# Interface variants of a nanobody against the cyclin-dependent kinases regulatory subunit

The target was the cyclin-dependent kinases regulatory subunit, a small protein that associates with the kinases governing the cell cycle. The site comprised one face of its β-sheet and the adjoining loops.

Target sequence: MAHKQIYYSDKYDDEEFEYRHVMLPKDIAKLVPKTHLLSESEWRNLGVQQSQGWVHYMIHEPEPHILLFRRPLPKKPEK

Starting nanobody (VHH) sequence: EVQLLESGGGEVQPGGSLRLSCAASGFTLSRYWMSWYRQAPGKQREWVSVILLGGGTLYAESVKGRFTISRDNAKNTLYLQMSSLRAEDTAVYYCAKKDTSSITSSTDYWGQGTLVTVKP

This is the structural model for those sequences.
Amino acid sequence: MAHKQIYYSDKYDDEEFEYRHVMLPKDIAKLVPKTHLLSESEWRNLGVQQSQGWVHYMIHEPEPHILLFRRPLPKKPEK
Amino acid sequence: EVQLLESGGGEVQPGGSLRLSCAASGFTLSRYWMSWYRQAPGKQREWVSVILLGGGTLYAESVKGRFTISRDNAKNTLYLQMSSLRAEDTAVYYCAKKDTSSITSSTDYWGQGTLVTVKP
């Protein structure tokens, strides 16, 4: 059985956060709750594999199969 | 006061190109998700593209590969570069400032729209 893979975007950033989005196959996307942002355990249970610190931060309603993630950038060294 | 002013619409033949502009005032455009929507005659307004914080971009499947959203922060202006235009792209195009204070983005402000007509 062929299984479509989860697609991971390149990262993009501003001064405070780095971001990425993850595109789920349609069969997995049907399992995404509409009522809350996913916890780490929830999105890992969907098969998303990425390092710690990523936070699902917003729902883009027109494309519910796309999960939007961000995490704080490392602080610059202190003086 | 927040204002969004679209321009650049017009008539074009199939396969042609147009660049839409949305001049923003009353807020810093780069601090918000900014979107394009369109409304064809007799249809509901539909989402076209969004530029996210950090510069990520998303597109509706119907325009993917043909349209490019971008912004110029120095001019506080959002753009939509449209190419390979088709008759079904005929619509009034709207610039939208997004509010992300809840878990789902919604539109705070709309522009007045600019008409794009792709002649058959």
């Amino acid at each position: 059985m062929a299984h479509k893979q989860i697609y991971y975007s390149d990262k993009y950033d501003d001064e405070e956060f780095e971001y990425r989005h993850v595109m789920l196959p349609k069969d997995i996307a049907k399992l995404v709750p509409k009522t809350h942002l996913l916890s780490e355990s929830e999105w890992r249970n969907l098969g998303v594999q990425q390092s710690q610190g990523w936070v699902h931060y917003m729902i883009h309603e027109p494309e519910p199969h796309i999960l939007l993630f961000r995490r704080p950038l490392p602080k610059k060294p202190e003086k | 006061e927040v204002q969004l002013l679209e321009s650049g619409g017009g008539e074009v033949q199939p396969g042609g190109s147009l660049r839409l502009s949305c001049a923003a005032s009353g807020f810093t455009l780069s601090r918000y998700w900014m979107s394009w929507y369109r409304q064809a005659p007799g249809k509901q307004r539909e989402w076209v593209s969004v530029i996210l914080l950090g510069g990520g971009t998303l597109y509706a499947e119907s325009v993917k590969g043909r349209f490019t959203i971008s912004r110029d922060n120095a001019k506080n202006t959002l753009y939509l570069q449209m190419s390979s235009l088709r008759a079904e792209d005929t619509a009034v195009y709207y610039c939208a400032k997004k509010d992300t204070s809840s878990i789902t983005s919604s539109t705070d402000y709309w522009g007045q729209g600019t008409l794009v007509t792709v002649k058959p």

Every structure here was predicted, and every effect reflects a computed assessment of the interface rather than a measurement. Residues are numbered sequentially along each chain, not by an antibody scheme.

In the starting model, binder W33 in CDR1 lay against target Y57, M58, H60 and L68, while framework W47 met target H60, P62 and E63. CDR2 reached the target's strand residues Y19, H21 and I66, and CDR3 ran along its loops, forming a backbone hydrogen bond with I59. Each step made one replacement in the binder and was compared with the running best.

1. L53A ranked far lower than the starting design. The CDR2 leucine had rested against target Y19, and with alanine the binder could not be placed reliably. A methyl group was probably too short to cover the aromatic ring.

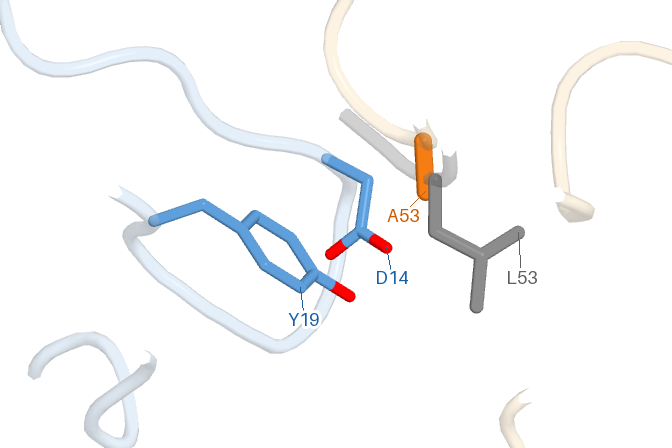
Binder L53A near target D14 and Y19, with the old side chain in gray, the new one in orange and target residues in blue. Dashes in these pictures mark polar contacts in a single prediction; a bond that most other predictions lack is treated as absent in the text.

2. G54W also fell far below the start. This CDR2 glycine had only grazed target Y12, D13, D14 and Y19, and the variant yielded no dependable model of the complex. Such light contact may have reflected a close backbone approach with no room for an indole.

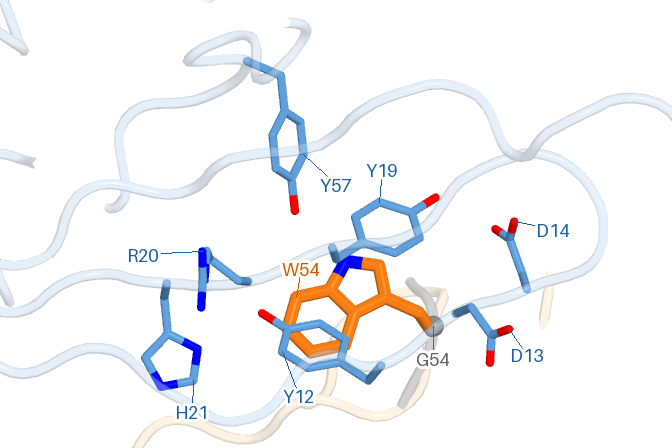
G54W laid onto the earlier pose, with target residues including Y12, D13, D14 and Y19.

3. S105G left the ranking essentially unchanged and was not retained. The CDR3 serine had brushed target M58 and I59, and glycine still brushed M58, suggesting that the hydroxyl contributed little.

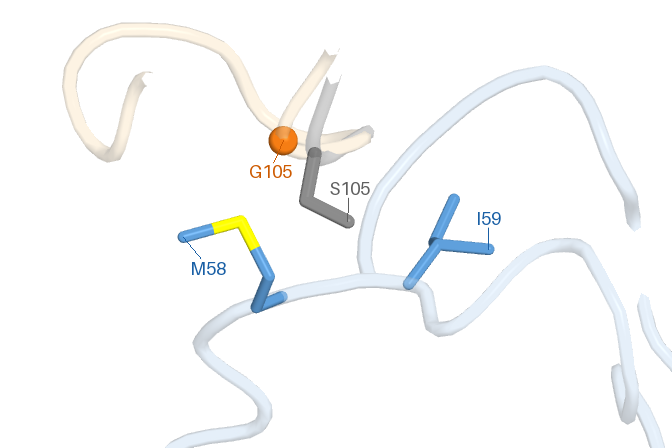
S105G beside target M58 and I59.

4. With G56D, the design ranked far lower. The CDR2 glycine had made marginal contact with target Y12, whereas the aspartate variant had no well-defined placement. Either its charge or its added volume could have been responsible.

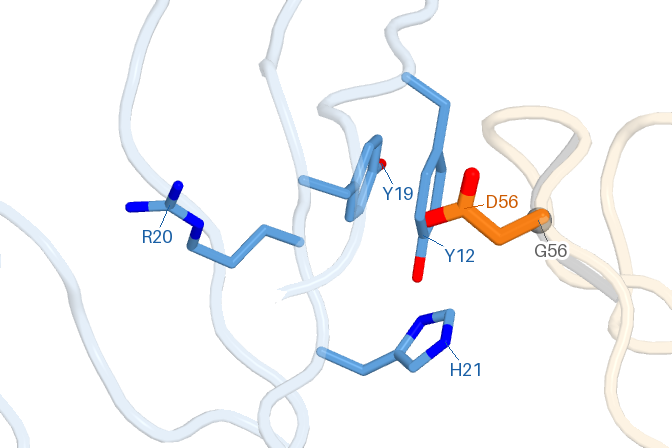
G56D laid onto the earlier pose, near target Y12, Y19, R20 and H21.

5. G56I likewise ranked far lower, again without a reliable complex. Since an acidic and a hydrophobic side chain fared alike, charge alone was an unlikely cause. The position more plausibly depended on glycine's small size or backbone freedom.

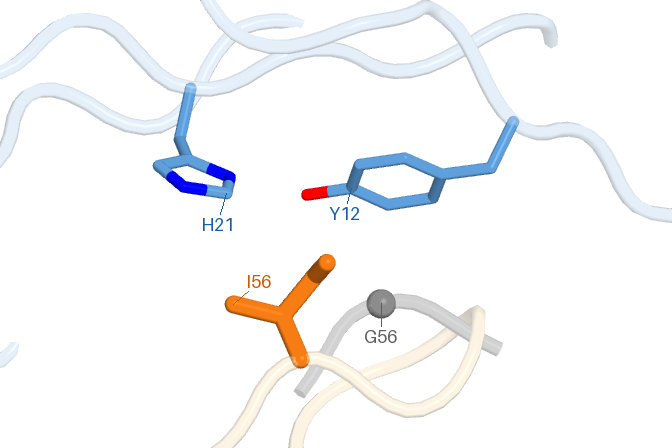
G56I beside target Y12 and H21.

6. W33F ranked higher and became the running best. Phenylalanine kept the contacts with target Y57, M58 and L68 but gave up H60. Elsewhere, binder L52 came against target L68, and binder S105 against target M58. The smaller ring may have let its neighbours settle closer to this largely hydrophobic patch.

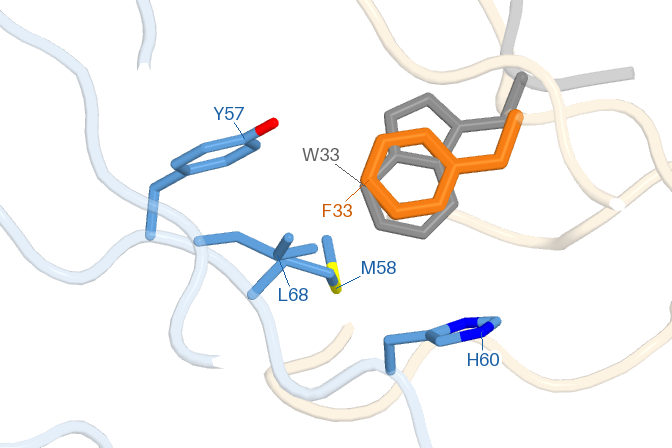
W33F among target Y57, M58, H60 and L68.

7. V50Y dropped far below the running best. The CDR2 valine had sat against target H60, and tyrosine left the binder's placement uncertain. Space beside the histidine probably suited a compact side chain but not a phenol ring.

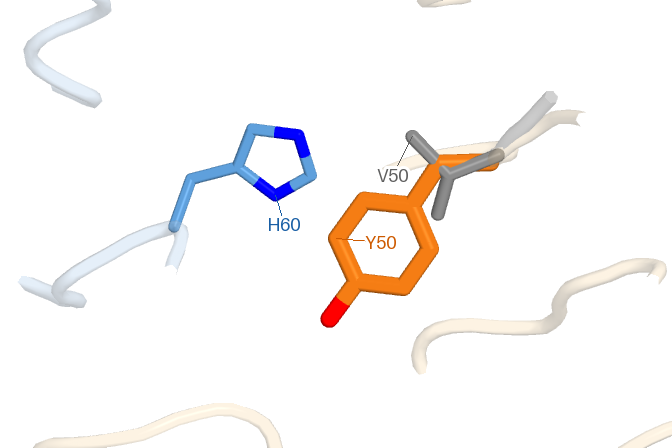
V50Y beside target H60.

8. S102R ranked level with the running best, which was kept. Serine and arginine both only skimmed target M58, so this CDR3 side chain probably pointed into solvent, where extra length and charge mattered little.

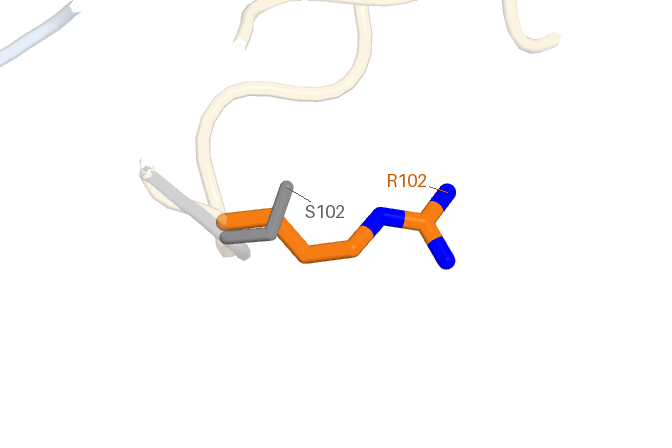
S102R, with no target residue near enough to be drawn.

9. I103P raised the ranking and was carried forward. Isoleucine had contacted target T35, H36, L37 and I59, whereas proline lay against L37 and M58 and preserved the backbone hydrogen bond with I59. Binder L53, K98 and T104 gained contacts with target Y57, M58 and H36, respectively, while binder S105 lost its packing against M58. A less bulky residue may have allowed CDR3 to seat more favourably.

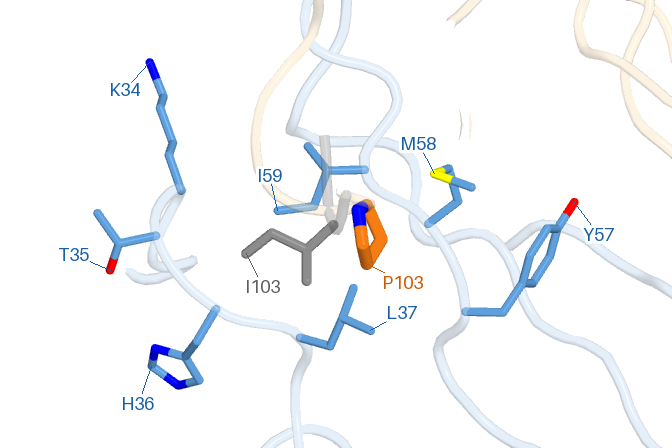
I103P with target residues including T35, H36, L37, M58 and I59.

10. K98I ranked far lower. The CDR3 lysine had lain against target M58, and no trustworthy arrangement emerged with isoleucine. Hydrophobicity alone appeared insufficient, pointing to a role for lysine's reach or charge.

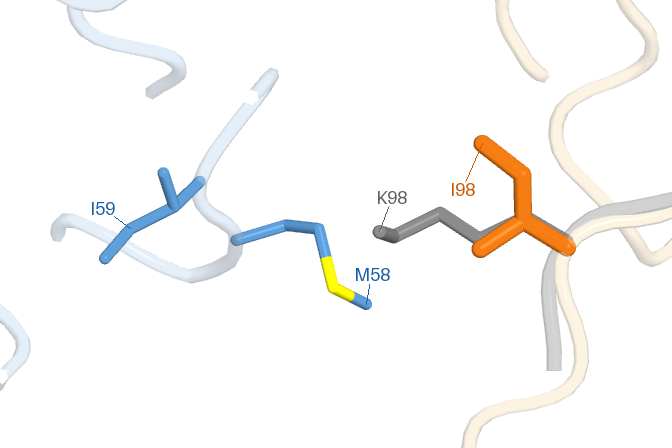
K98I laid onto the earlier pose, beside target M58 and I59.

11. G54M placed the design far below the running best. As with tryptophan, glycine's faint contacts with target Y12, D13, D14 and Y19 gave way to an unresolved complex. That even a flexible side chain fared badly strengthened the inference that space or backbone geometry called for glycine.

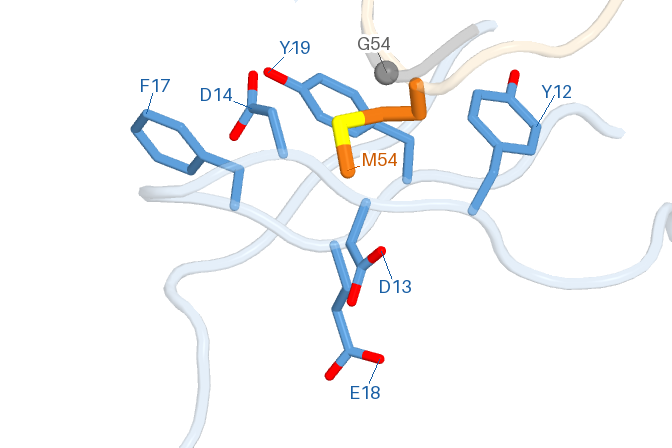
G54M laid onto the earlier pose, with target residues including Y12, D13, D14 and Y19.

12. D108Y ranked higher and was adopted into the running best. The CDR3 aspartate had made no consistent target contact, whereas tyrosine both packed against target E61 and hydrogen-bonded to it. E61 also gained a salt bridge with binder K98 and a contact with binder S106. Exchanging a negative charge for a hydrogen-bond donor plausibly made this region more hospitable to the glutamate.

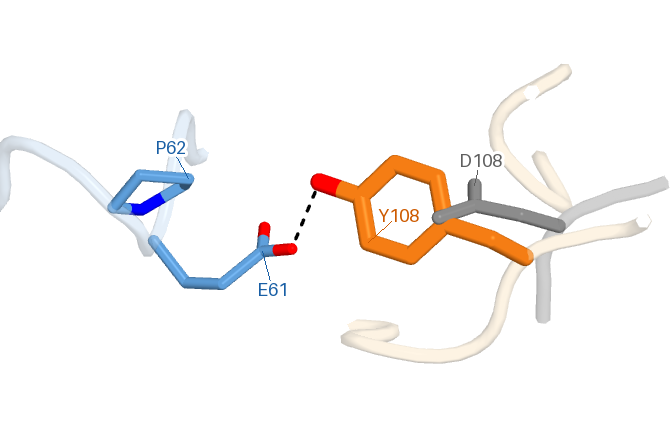
D108Y beside target E61 and P62.

13. F33W, which restored the starting residue, ranked far lower. Tryptophan kept target M58 and L68 and regained H60, but lost Y57. This agreed with step 6 and suggested that the larger ring fitted the patch less well in either background.

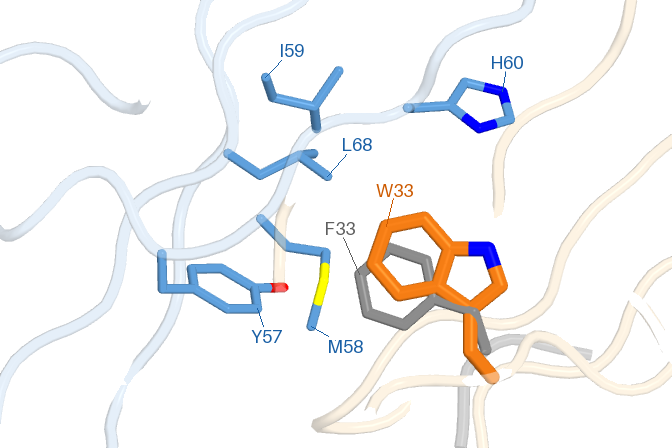
F33W among target Y57, M58, I59, H60 and L68.

14. K98Y lowered the ranking sharply. Tyrosine retained the hydrogen bond that lysine by then made to the backbone of target I59, but lost the M58 packing and the E61 salt bridge. Target E61 also lost its contact with binder S106 and its hydrogen bond with binder Y108, although binder T104 gained target T35. The bond to I59 was apparently not enough by itself.

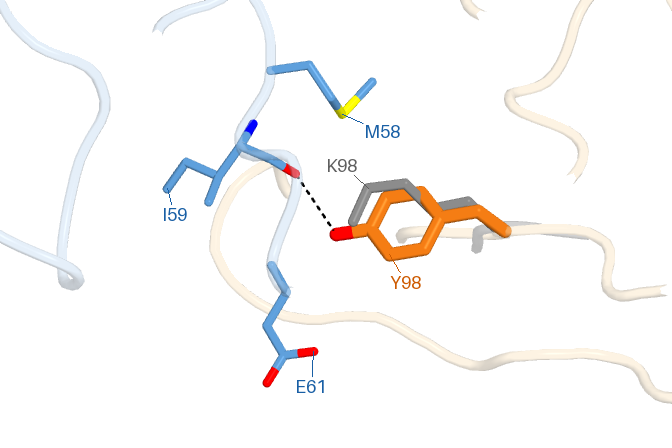
K98Y beside target M58, I59 and E61.

15. K98R ranked about the same, and lysine stayed. Arginine preserved the packing against target M58 and the hydrogen bond to the I59 backbone. The salt bridge and binder Y108's contacts with target E61 disappeared, while binder T104 gained target T35 and L37. A long, cationic side chain reaching M58 therefore seemed more important than the salt bridge itself, though the new contacts may have compensated.

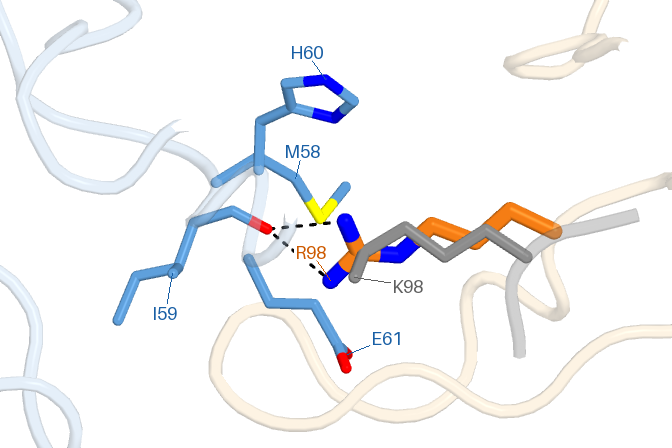
K98R beside target M58, I59, H60 and E61.

16. P103S made no appreciable difference to the ranking, so proline remained. Serine reproduced the contacts with target L37 and M58 and the backbone hydrogen bond with I59. The gain in step 9 thus probably owed more to removing isoleucine's bulk than to proline's rigidity.

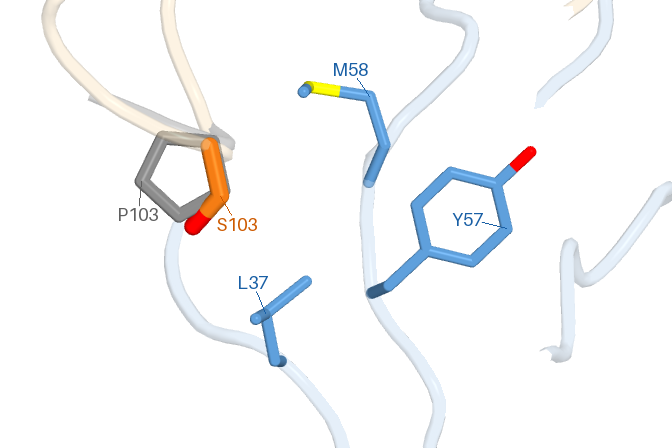
P103S beside target L37, Y57 and M58.

17. With F33I, the design ranked lower. Isoleucine held on to target M58 but no longer reached Y57 or L68. A branched aliphatic side chain seemed unable to span the patch as the flat phenyl ring did.

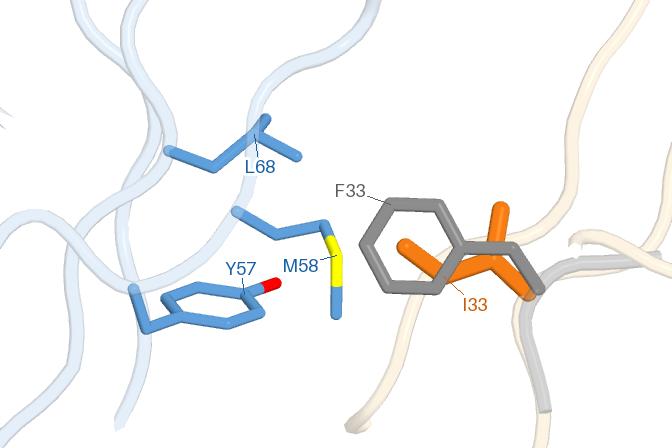
F33I among target Y57, M58 and L68.

18. K98E ranked far below the running best. Lysine had engaged target M58, I59 and E61, whereas glutamate gave no credible docking. Repulsion from E61 was a likely contributor, consistent with only lysine and arginine having been tolerated here.

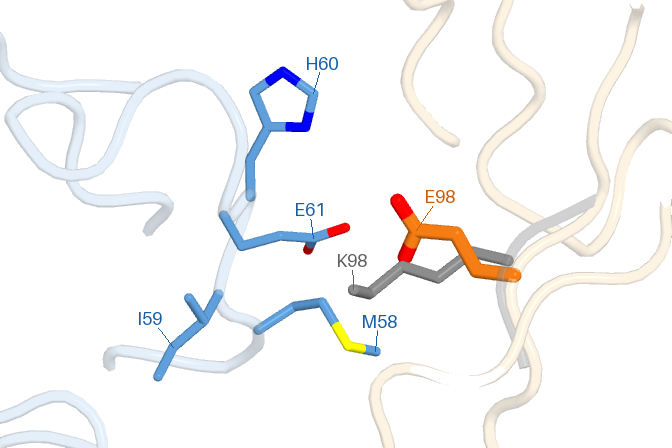
K98E laid onto the earlier pose, beside target M58, I59, H60 and E61.

The best design overall arose at step 12 and combined W33F, I103P and D108Y. It ranked far higher than the start, and its interface was predicted with confidence.

Final sequence: EVQLLESGGGEVQPGGSLRLSCAASGFTLSRYFMSWYRQAPGKQREWVSVILLGGGTLYAESVKGRFTISRDNAKNTLYLQMSSLRAEDTAVYYCAKKDTSSPTSSTYYWGQGTLVTVKP

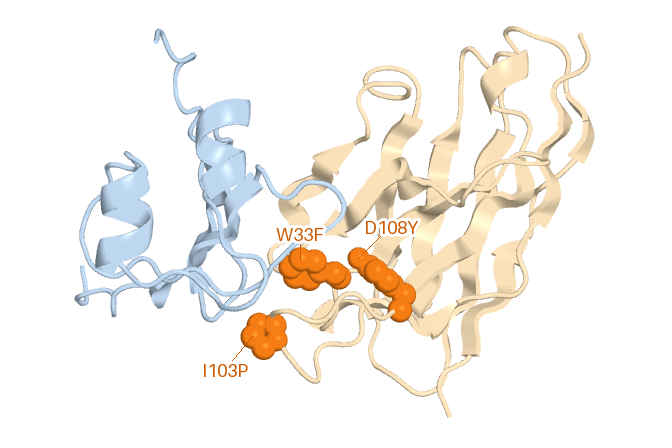
The final complex, with the target in pale blue, the binder in pale orange and side chains that differ from the start as orange spheres.

Taken together, the predictions favoured a binder that covered the target's Y57–E61 stretch and the neighbouring sheet. At binder position 33 they preferred phenylalanine, spanning target Y57, M58 and L68, over tryptophan or isoleucine. In CDR3 they favoured lysine or arginine at 98 against target M58 and I59, a small residue such as proline or serine at 103 with its backbone bonded to target I59, and tyrosine over aspartate at 108 beside target E61. Binder positions 102 and 105 tolerated the one replacement tried at each.

In CDR2, the models favoured leucine at 53 against target Y19, compact valine at 50 against target H60, and glycine at 54 and 56. Binder W47, L52, L58, T100, T104 and S106 also lined the interface but were never varied. The changes most damaging to predicted binding were added bulk at binder positions 33, 50, 54 or 56, truncation at 53, and a neutral or acidic residue at 98.